Biochemist: How does a binder grip a surface that mixes aromatic rings, acidic side chains and exposed loop backbone? The target is a putative tellurium resistance protein from Gordonia: MAARTGLQRVSIGVGWDITPSVANLDLDLAAFALPSTGVVRSDKDFVFFNNLSACDGAIKLTSDAAVFRGWREEMTVDTGALPPDIERVRIAVSSYGGEGPFRQFPAGFVELWDSGAGQLARCDLGIFAEERALVYADLRRDRDRWVIDARGEPHDDLASVARSMGVKV

The starting nanobody is: EVQLQASGGGLVQAGGSLRLSCAASRSDFSKRAVGWYRQAPGKQRELVASISSAGSALYPDSVKGRFAISRDNAENTVYLQMNSLKPEDTAVYYCNTRSLDTDGFWGQGTQVTVSS

Computed backbone of the complex, before any changes:
Amino acid sequence: MAARTGLQRVSIGVGWDITPSVANLDLDLAAFALPSTGVVRSDKDFVFFNNLSACDGAIKLTSDAAVFRGWREEMTVDTGALPPDIERVRIAVSSYGGEGPFRQFPAGFVELWDSGAGQLARCDLGIFAEERALVYADLRRDRDRWVIDARGEPHDDLASVARSMGVKV
Amino acid sequence: EVQLQASGGGLVQAGGSLRLSCAASRSDFSKRAVGWYRQAPGKQRELVASISSAGSALYPDSVKGRFAISRDNAENTVYLQMNSLKPEDTAVYYCNTRSLDTDGFWGQGTQVTVSS
Repeated sequence: MAARTGLQRVSIGVGWDITPSVANLDLDLAAFALPSTGVVRSDKDFVFFNNLSACDGAIKLTSDAAVFRGWREEMTVDTGALPPDIERVRIAVSSYGGEGPFRQFPAGFVELWDSGAGQLARCDLGIFAEERALVYADLRRDRDRWVIDARGEPHDDLASVARSMGVKV
Repeated sequence: EVQLQASGGGLVQAGGSLRLSCAASRSDFSKRAVGWYRQAPGKQRELVASISSAGSALYPDSVKGRFAISRDNAENTVYLQMNSLKPEDTAVYYCNTRSLDTDGFWGQGTQVTVSS
């Protein structure tokens, strides 16, 4: 049955419980459009707070996040609009502010929804309490469909994630 | 190191407007995203506007439609226009460049007080 087959329009969100005593500033979402080489074709394929879209809008970072899901920031990926030479979209989350690791975000999370399948993944960032950045998941081209690969690969910061994919930072 | 100077705060009545300025002395300012942040007493510092080096802006829902961030790369300055101000907007406002690795320095902010 083909109905369980492929990701269509993917939304990734981050959030945490807002309390008056939380000192951390923000969680940042990032995405990398990757060809088979595993490095970005150019720095323009790295979507983050200083480059809000890639692939002609197929990948977008927005603060029009789904507040009813508790999201503070949202990344959207339209898999059908991705160029043919892009084989993966790698999703990362990092603790902005440099003040501390994920444990400083009460009930902090990153989650992934697909327009057709609903919620497909959720990561409680408390699992990575001492980490500051995480490669969360890949969206991967599998023949004529897109699938999700769970990752969970920690990094020191978003710069380290970006360098691992050929971004000069 | 980057030094960012926030200014333009003051006392304003609810419903009023203020324009904050953030000036930088670094030559690479035009290549960096800049954020405006605020911190009220007893609360965490929060981002209220971000602008990319290309001029694309992000806002959280709490200020969307009321605040507007802009930049003048020739003058190394970023502005925050705050309209329809509410008492809950009362805070010290800071600007900082957004960095992939280590935060910049949090200098002195500018106080915004919105009276009811």

Structural biologist: Every structure and outcome here is computed, with no measurement behind it. Numbering runs sequentially along each chain, without an antibody scheme. The binder's CDR1 and CDR2 loops meet target Asn50, while CDR3 spans target Asp26, Asp28, Tyr96 and a hydrophobic patch around Phe46.

Biochemist: Each mutant builds on the best design so far. What does the binder mutation Asp103→Asn do?

Structural biologist: It is predicted to be harmful. This CDR3 aspartate lies near target Glu99, so neutralizing it might relieve repulsion, yet the mutant cannot be placed reliably. The contacts don't explain why.

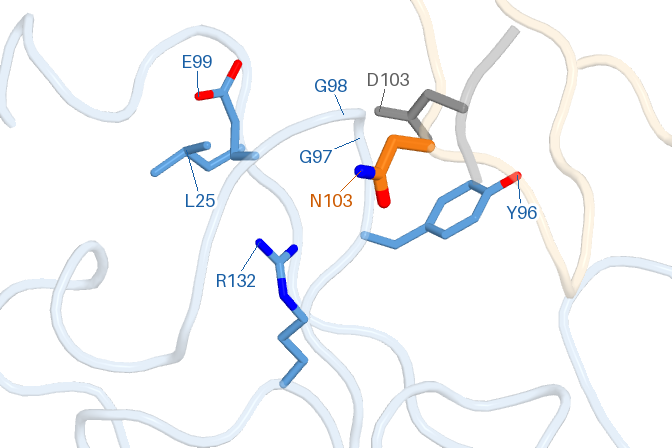
Asp103→Asn, with the old side chain gray, the new one orange, and target residues including Tyr96 and Glu99 blue. The close-ups each come from a single predicted structure, whose polar contacts are dashed; the text follows the consensus of the predictions, so the two can differ.

Biochemist: And Arg98→His + Ser99→Thr, also in CDR3?

Structural biologist: The pair is expected to reduce affinity. Binder Arg98 forms salt bridges with target Asp26 and Asp28, while binder Ser99 only grazes the surface. No dependable binding mode emerges. Short, mostly neutral histidine probably cannot keep those bridges, though threonine may contribute.

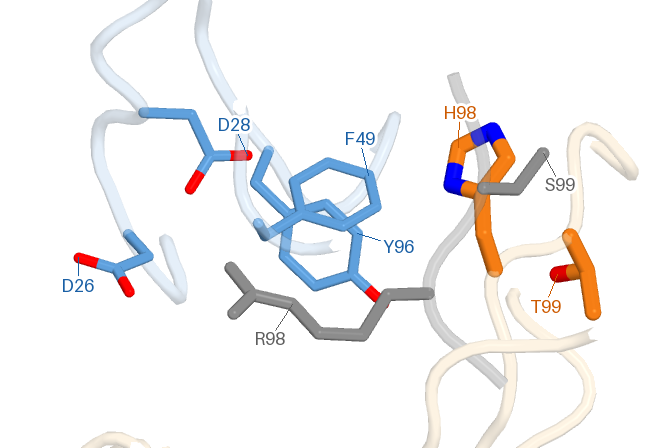
Arg98→His + Ser99→Thr, overlaid on the earlier pose, with target Asp26, Asp28, Phe49 and Tyr96.

Biochemist: What about Ser53→Pro in CDR2?

Structural biologist: That is predicted to be harmful. The serine hydrogen-bonds to target Asn50 through both backbone and side chain. Proline lacks the hydroxyl and amide hydrogen, which may explain the mutant's uncertain placement.

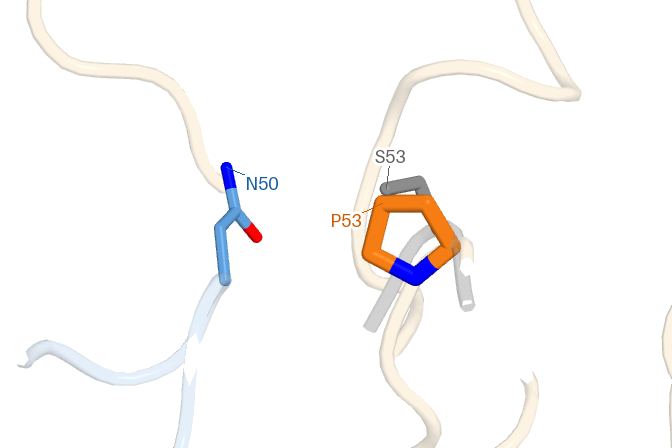
Ser53→Pro beside target Asn50.

Biochemist: And next door, Ser52→Thr?

Structural biologist: It is predicted to be helpful and carries forward. Serine rests against target Asn50; threonine also reaches target Leu52, plausibly through its added methyl group.

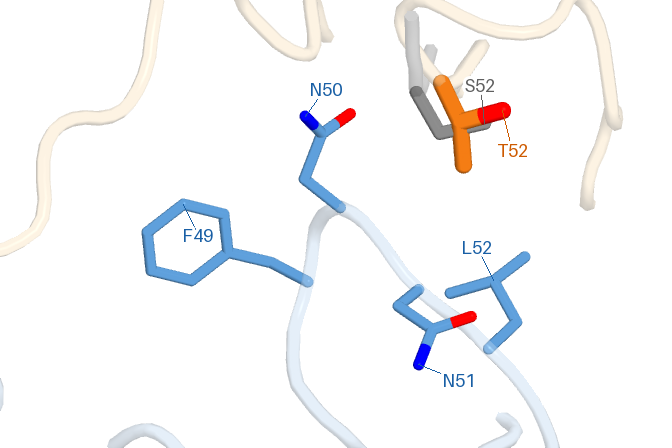
Ser52→Thr with target Phe49, Asn50, Asn51 and Leu52.

Biochemist: How does Thr102→Gly in CDR3 fare?

Structural biologist: It is expected to enhance affinity and is kept. Threonine merely brushes target Tyr96, whereas glycine makes a backbone-to-backbone hydrogen bond with target Gly97. Shedding the side chain may let the loops approach.

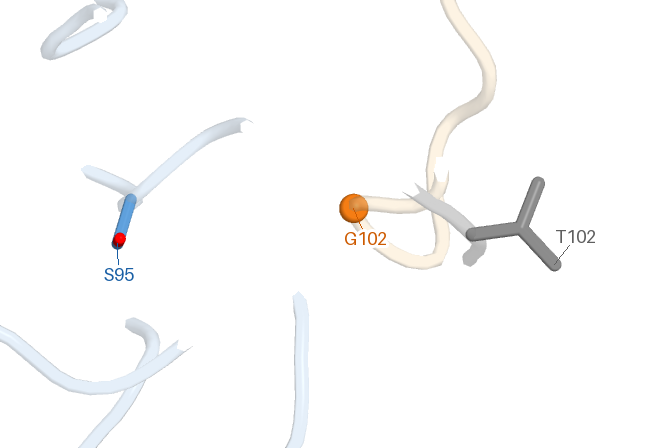
Thr102→Gly near target Ser95, with the old binder overlaid on the new pose.

Biochemist: What about Ala57→Thr in CDR2?

Structural biologist: Predicted to be helpful, it joins the best design so far. Alanine has no consistent contact, and threonine only skims target Leu52. Binder Arg98 gains packing against target Asp28, but binder Leu58 loses target Leu52, and binder Lys64 loses its salt bridge to target Asp64. These shifts offer no clear explanation.

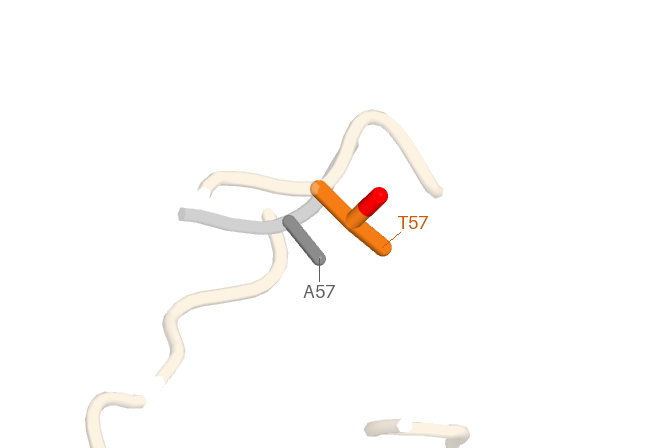
Ala57→Thr, with no target residue close enough to draw.

Biochemist: And Arg98→Lys + Gly104→Leu in CDR3?

Structural biologist: Together they are expected to enhance affinity greatly, and both stay. Lysine preserves the salt bridges to target Asp26 and Asp28. Where glycine hardly reaches target Tyr96, leucine nestles against target Leu25, Tyr96 and Gly97. Burying that surface may outweigh the hydrogen bonds that binder Asn96 and Thr97 lose to target Tyr96, but this mutant cannot apportion the credit.

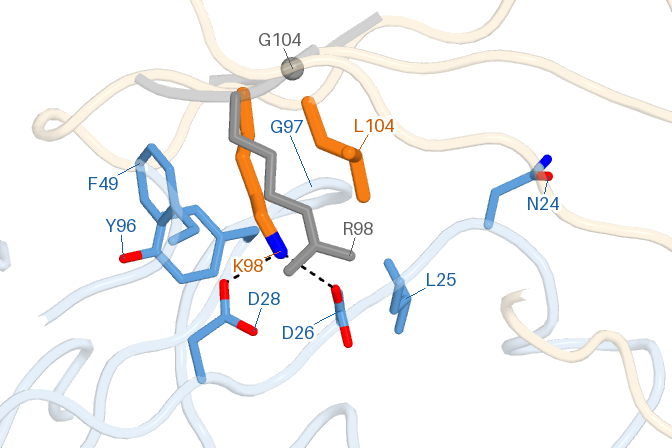
Arg98→Lys + Gly104→Leu with target Leu25, Asp26, Asp28 and Tyr96.

Biochemist: What happens with Lys98→Arg + Leu104→Ser?

Structural biologist: The pair is predicted to be very harmful. Arginine keeps the salt bridges and adds one to target Glu73, but serine makes only glancing contact around target Tyr96. Extra charge pairing apparently cannot replace leucine's packing.

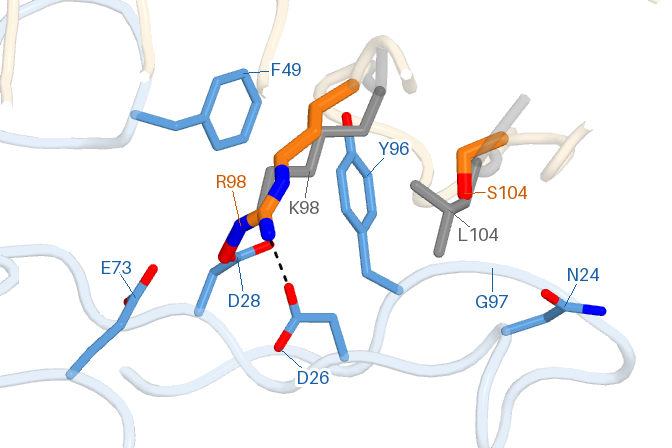
Lys98→Arg + Leu104→Ser with target Asp26, Asp28, Glu73 and Tyr96.

Biochemist: And Leu100→Ile in CDR3?

Structural biologist: Affinity is expected to fall sharply. Leucine sits among target Phe46, Phe48, Phe49, Leu158, Ala159 and Val169, its backbone hydrogen-bonded to those of target Leu158 and Ala159. Isoleucine loses those bonds and contact with target Phe48 and Phe49. Branching nearer the backbone probably spoils the fit despite similar hydrophobicity.

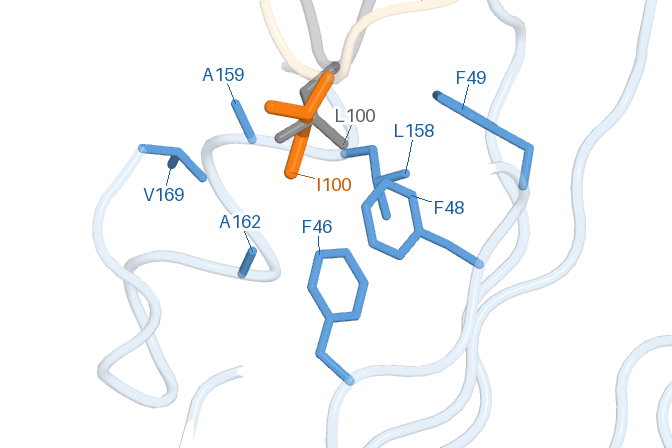
Leu100→Ile with target Phe46, Phe48, Phe49, Leu158 and Ala159.

Biochemist: How about Lys31→Tyr + Leu104→Asn?

Structural biologist: That is predicted to be very harmful. Beforehand, binder Lys31 in CDR1 hydrogen-bonds through its backbone to target Asn50; afterward, there is no trustworthy pose. Polar asparagine may suit leucine's niche poorly, but either mutation could be responsible.

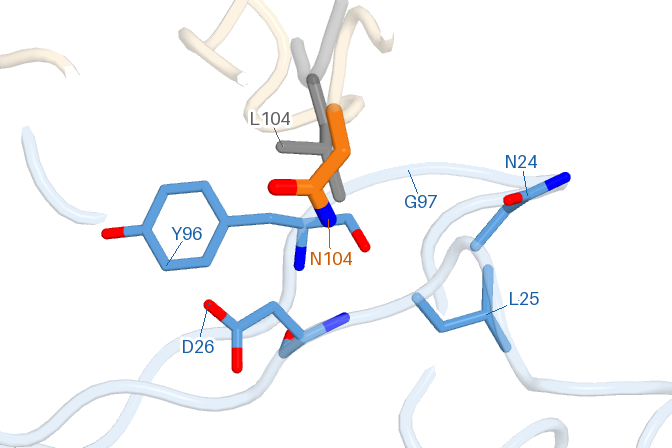
Leu104→Asn, overlaid on the earlier pose, with target Leu25, Tyr96 and Gly97.

Biochemist: What does Leu104→Tyr do alone?

Structural biologist: It is expected to reduce affinity greatly. Tyrosine retains target Tyr96 and Gly97 but trades target Leu25 for Asn24. Binder Leu100 and Gly102 each lose a backbone hydrogen bond, suggesting that the larger ring displaces CDR3.

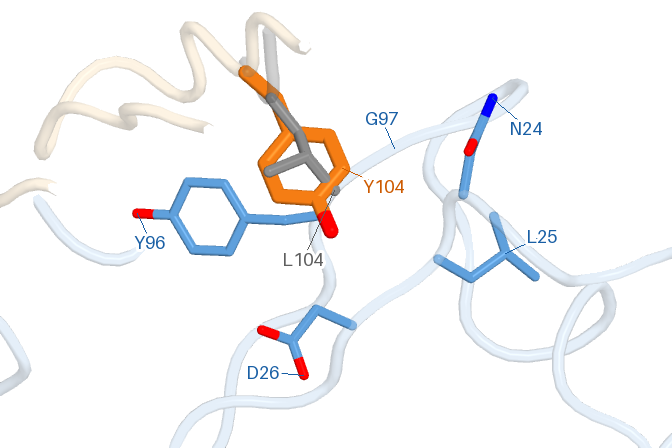
Leu104→Tyr with target Asn24, Leu25, Tyr96 and Gly97.

Biochemist: And Leu104→Ser alone?

Structural biologist: It is predicted to be very harmful. Leucine's snug fit gives way to an unresolved binding mode, perhaps because serine is too small and polar. This loss needs no accompanying change at binder position 98.

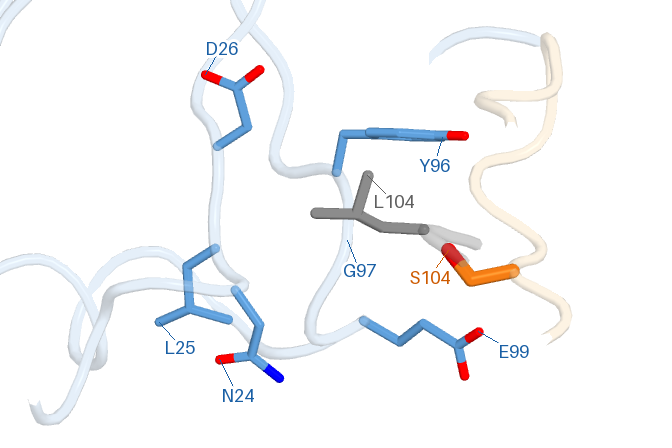
Leu104→Ser with target Leu25, Tyr96 and Gly97.

Biochemist: What about Ser56→Phe + Asp103→Ser?

Structural biologist: A large drop in affinity is expected. In CDR2, serine's faint contact with target Leu52 disappears, and phenylalanine finds no lasting partner. Binder position 103 grazes target Tyr96 either way. Binder Leu100 loses target Phe49, but the cause is unclear.

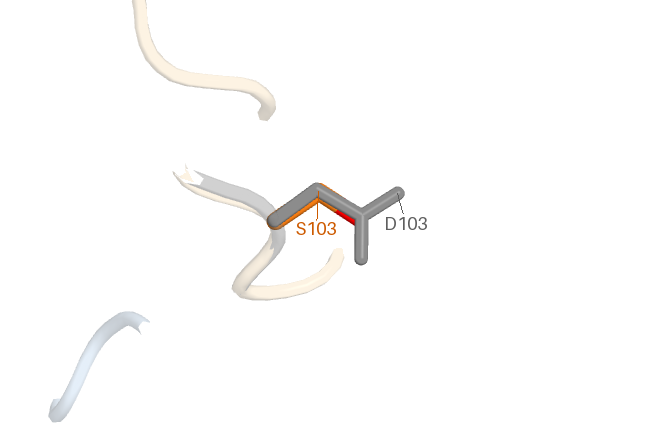
Asp103→Ser, with no target residue close enough to draw.

Biochemist: And Gly102→Thr + Leu104→Tyr?

Structural biologist: They are predicted to be very harmful. Threonine loses glycine's bond to target Gly97, and tyrosine leans only on target Tyr96. Binder Leu100 also loses its backbone bonds, so the disturbance seems to travel along the loop despite new hydrogen bonds elsewhere.

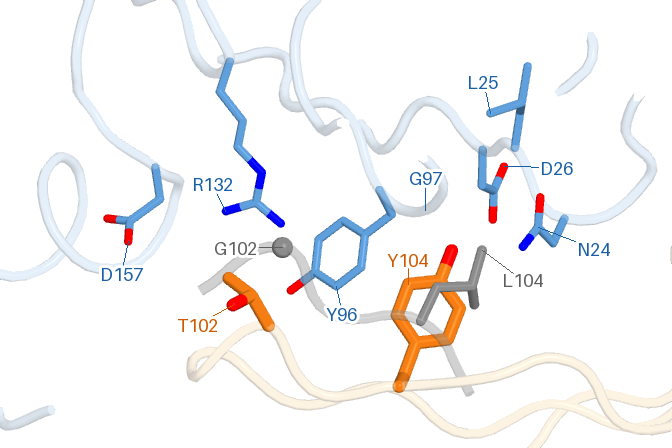
Gly102→Thr + Leu104→Tyr with target Tyr96, Gly97 and Asp157.

Biochemist: How does Ser99→Ile fare?

Structural biologist: It is expected to reduce affinity greatly. Both residues only brush target Phe49 and Tyr96, but the backbone bonds from binder Leu100 to target Leu158 and binder Gly102 to target Gly97 vanish. The bulky, branched side chain may reshape CDR3.

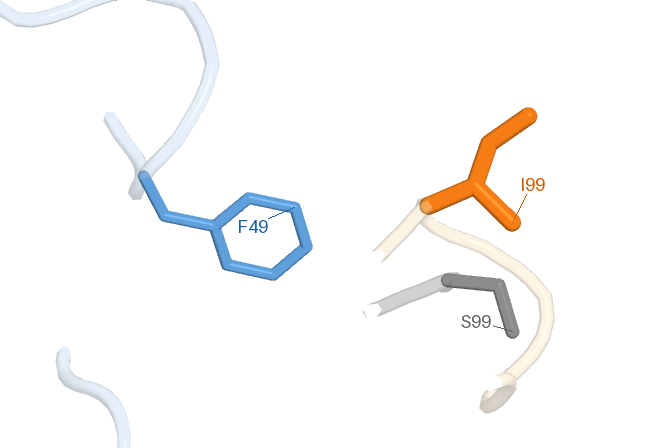
Ser99→Ile beside target Phe49.

Biochemist: What about Lys98→Arg + Leu104→Trp?

Structural biologist: This mutant is predicted to be very harmful. Arginine holds the salt bridges, and tryptophan hydrogen-bonds to the backbone of target Asn24 but leaves target Leu25. Binder Leu100 and Gly102 each lose a backbone bond, echoing tyrosine and suggesting excess bulk.

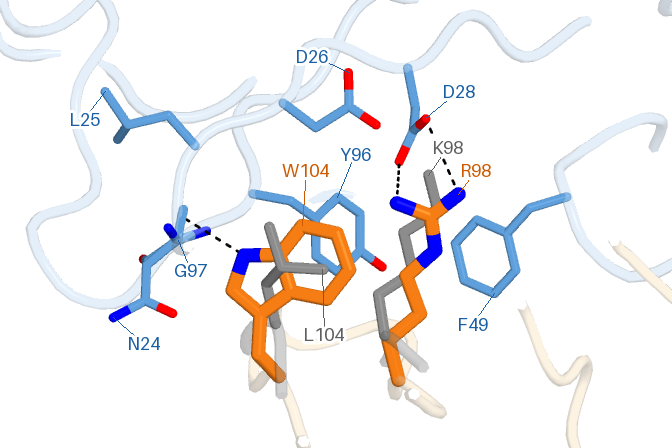
Lys98→Arg + Leu104→Trp with target Asn24, Asp26, Asp28 and Tyr96.

Biochemist: And Ala33→Gln in CDR1?

Structural biologist: It is expected to reduce affinity. Both residues lie against target Phe49 and Asn50, so the contacts leave this unexplained.

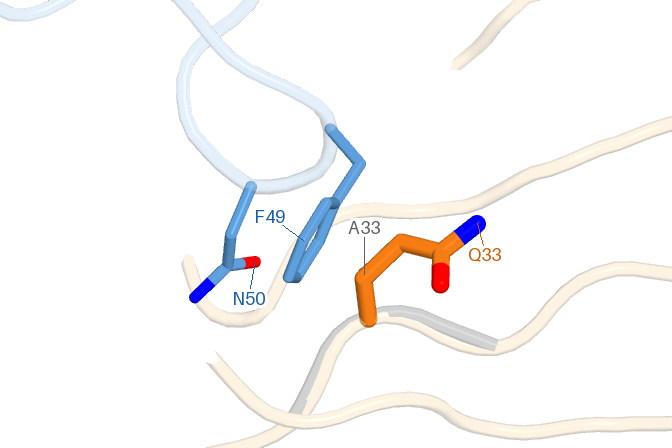
Ala33→Gln with target Phe49 and Asn50.

Biochemist: Which design is best overall?

Structural biologist: The one carrying Ser52→Thr + Ala57→Thr + Arg98→Lys + Thr102→Gly + Gly104→Leu. Its interface is modelled with confidence, and it is predicted to bind far better than the start: EVQLQASGGGLVQAGGSLRLSCAASRSDFSKRAVGWYRQAPGKQRELVASITSAGSTLYPDSVKGRFAISRDNAENTVYLQMNSLKPEDTAVYYCNTKSLDGDLFWGQGTQVTVSS

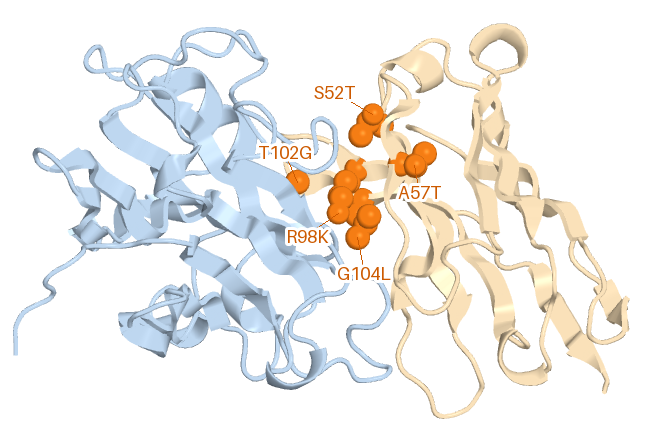
The final complex, with the target pale blue, the binder pale orange and side chains differing from the start as orange spheres.

Biochemist: So what does this target want from a binder?

Structural biologist: The predictions favor a closely fitted CDR3. Binder Leu100 fills the phenylalanine-rich patch, Gly102 bonds to the target's backbone, and Leu104 covers target Leu25 and Tyr96. They favor a positive charge at binder position 98, facing target Asp26 and Asp28, although lysine and arginine are never compared alone. Around target Asn50 and Leu52, they favor compact binder residues: Ala33, Thr52 and a hydrogen-bonding Ser53.

On the binder, they disfavor proline at 53, glutamine at 33, asparagine at 103, isoleucine at 99 or 100, and small polar or large aromatic residues at 104. New contacts appear to be a poor trade when they cost the backbone hydrogen bonds of binder Leu100 and Gly102.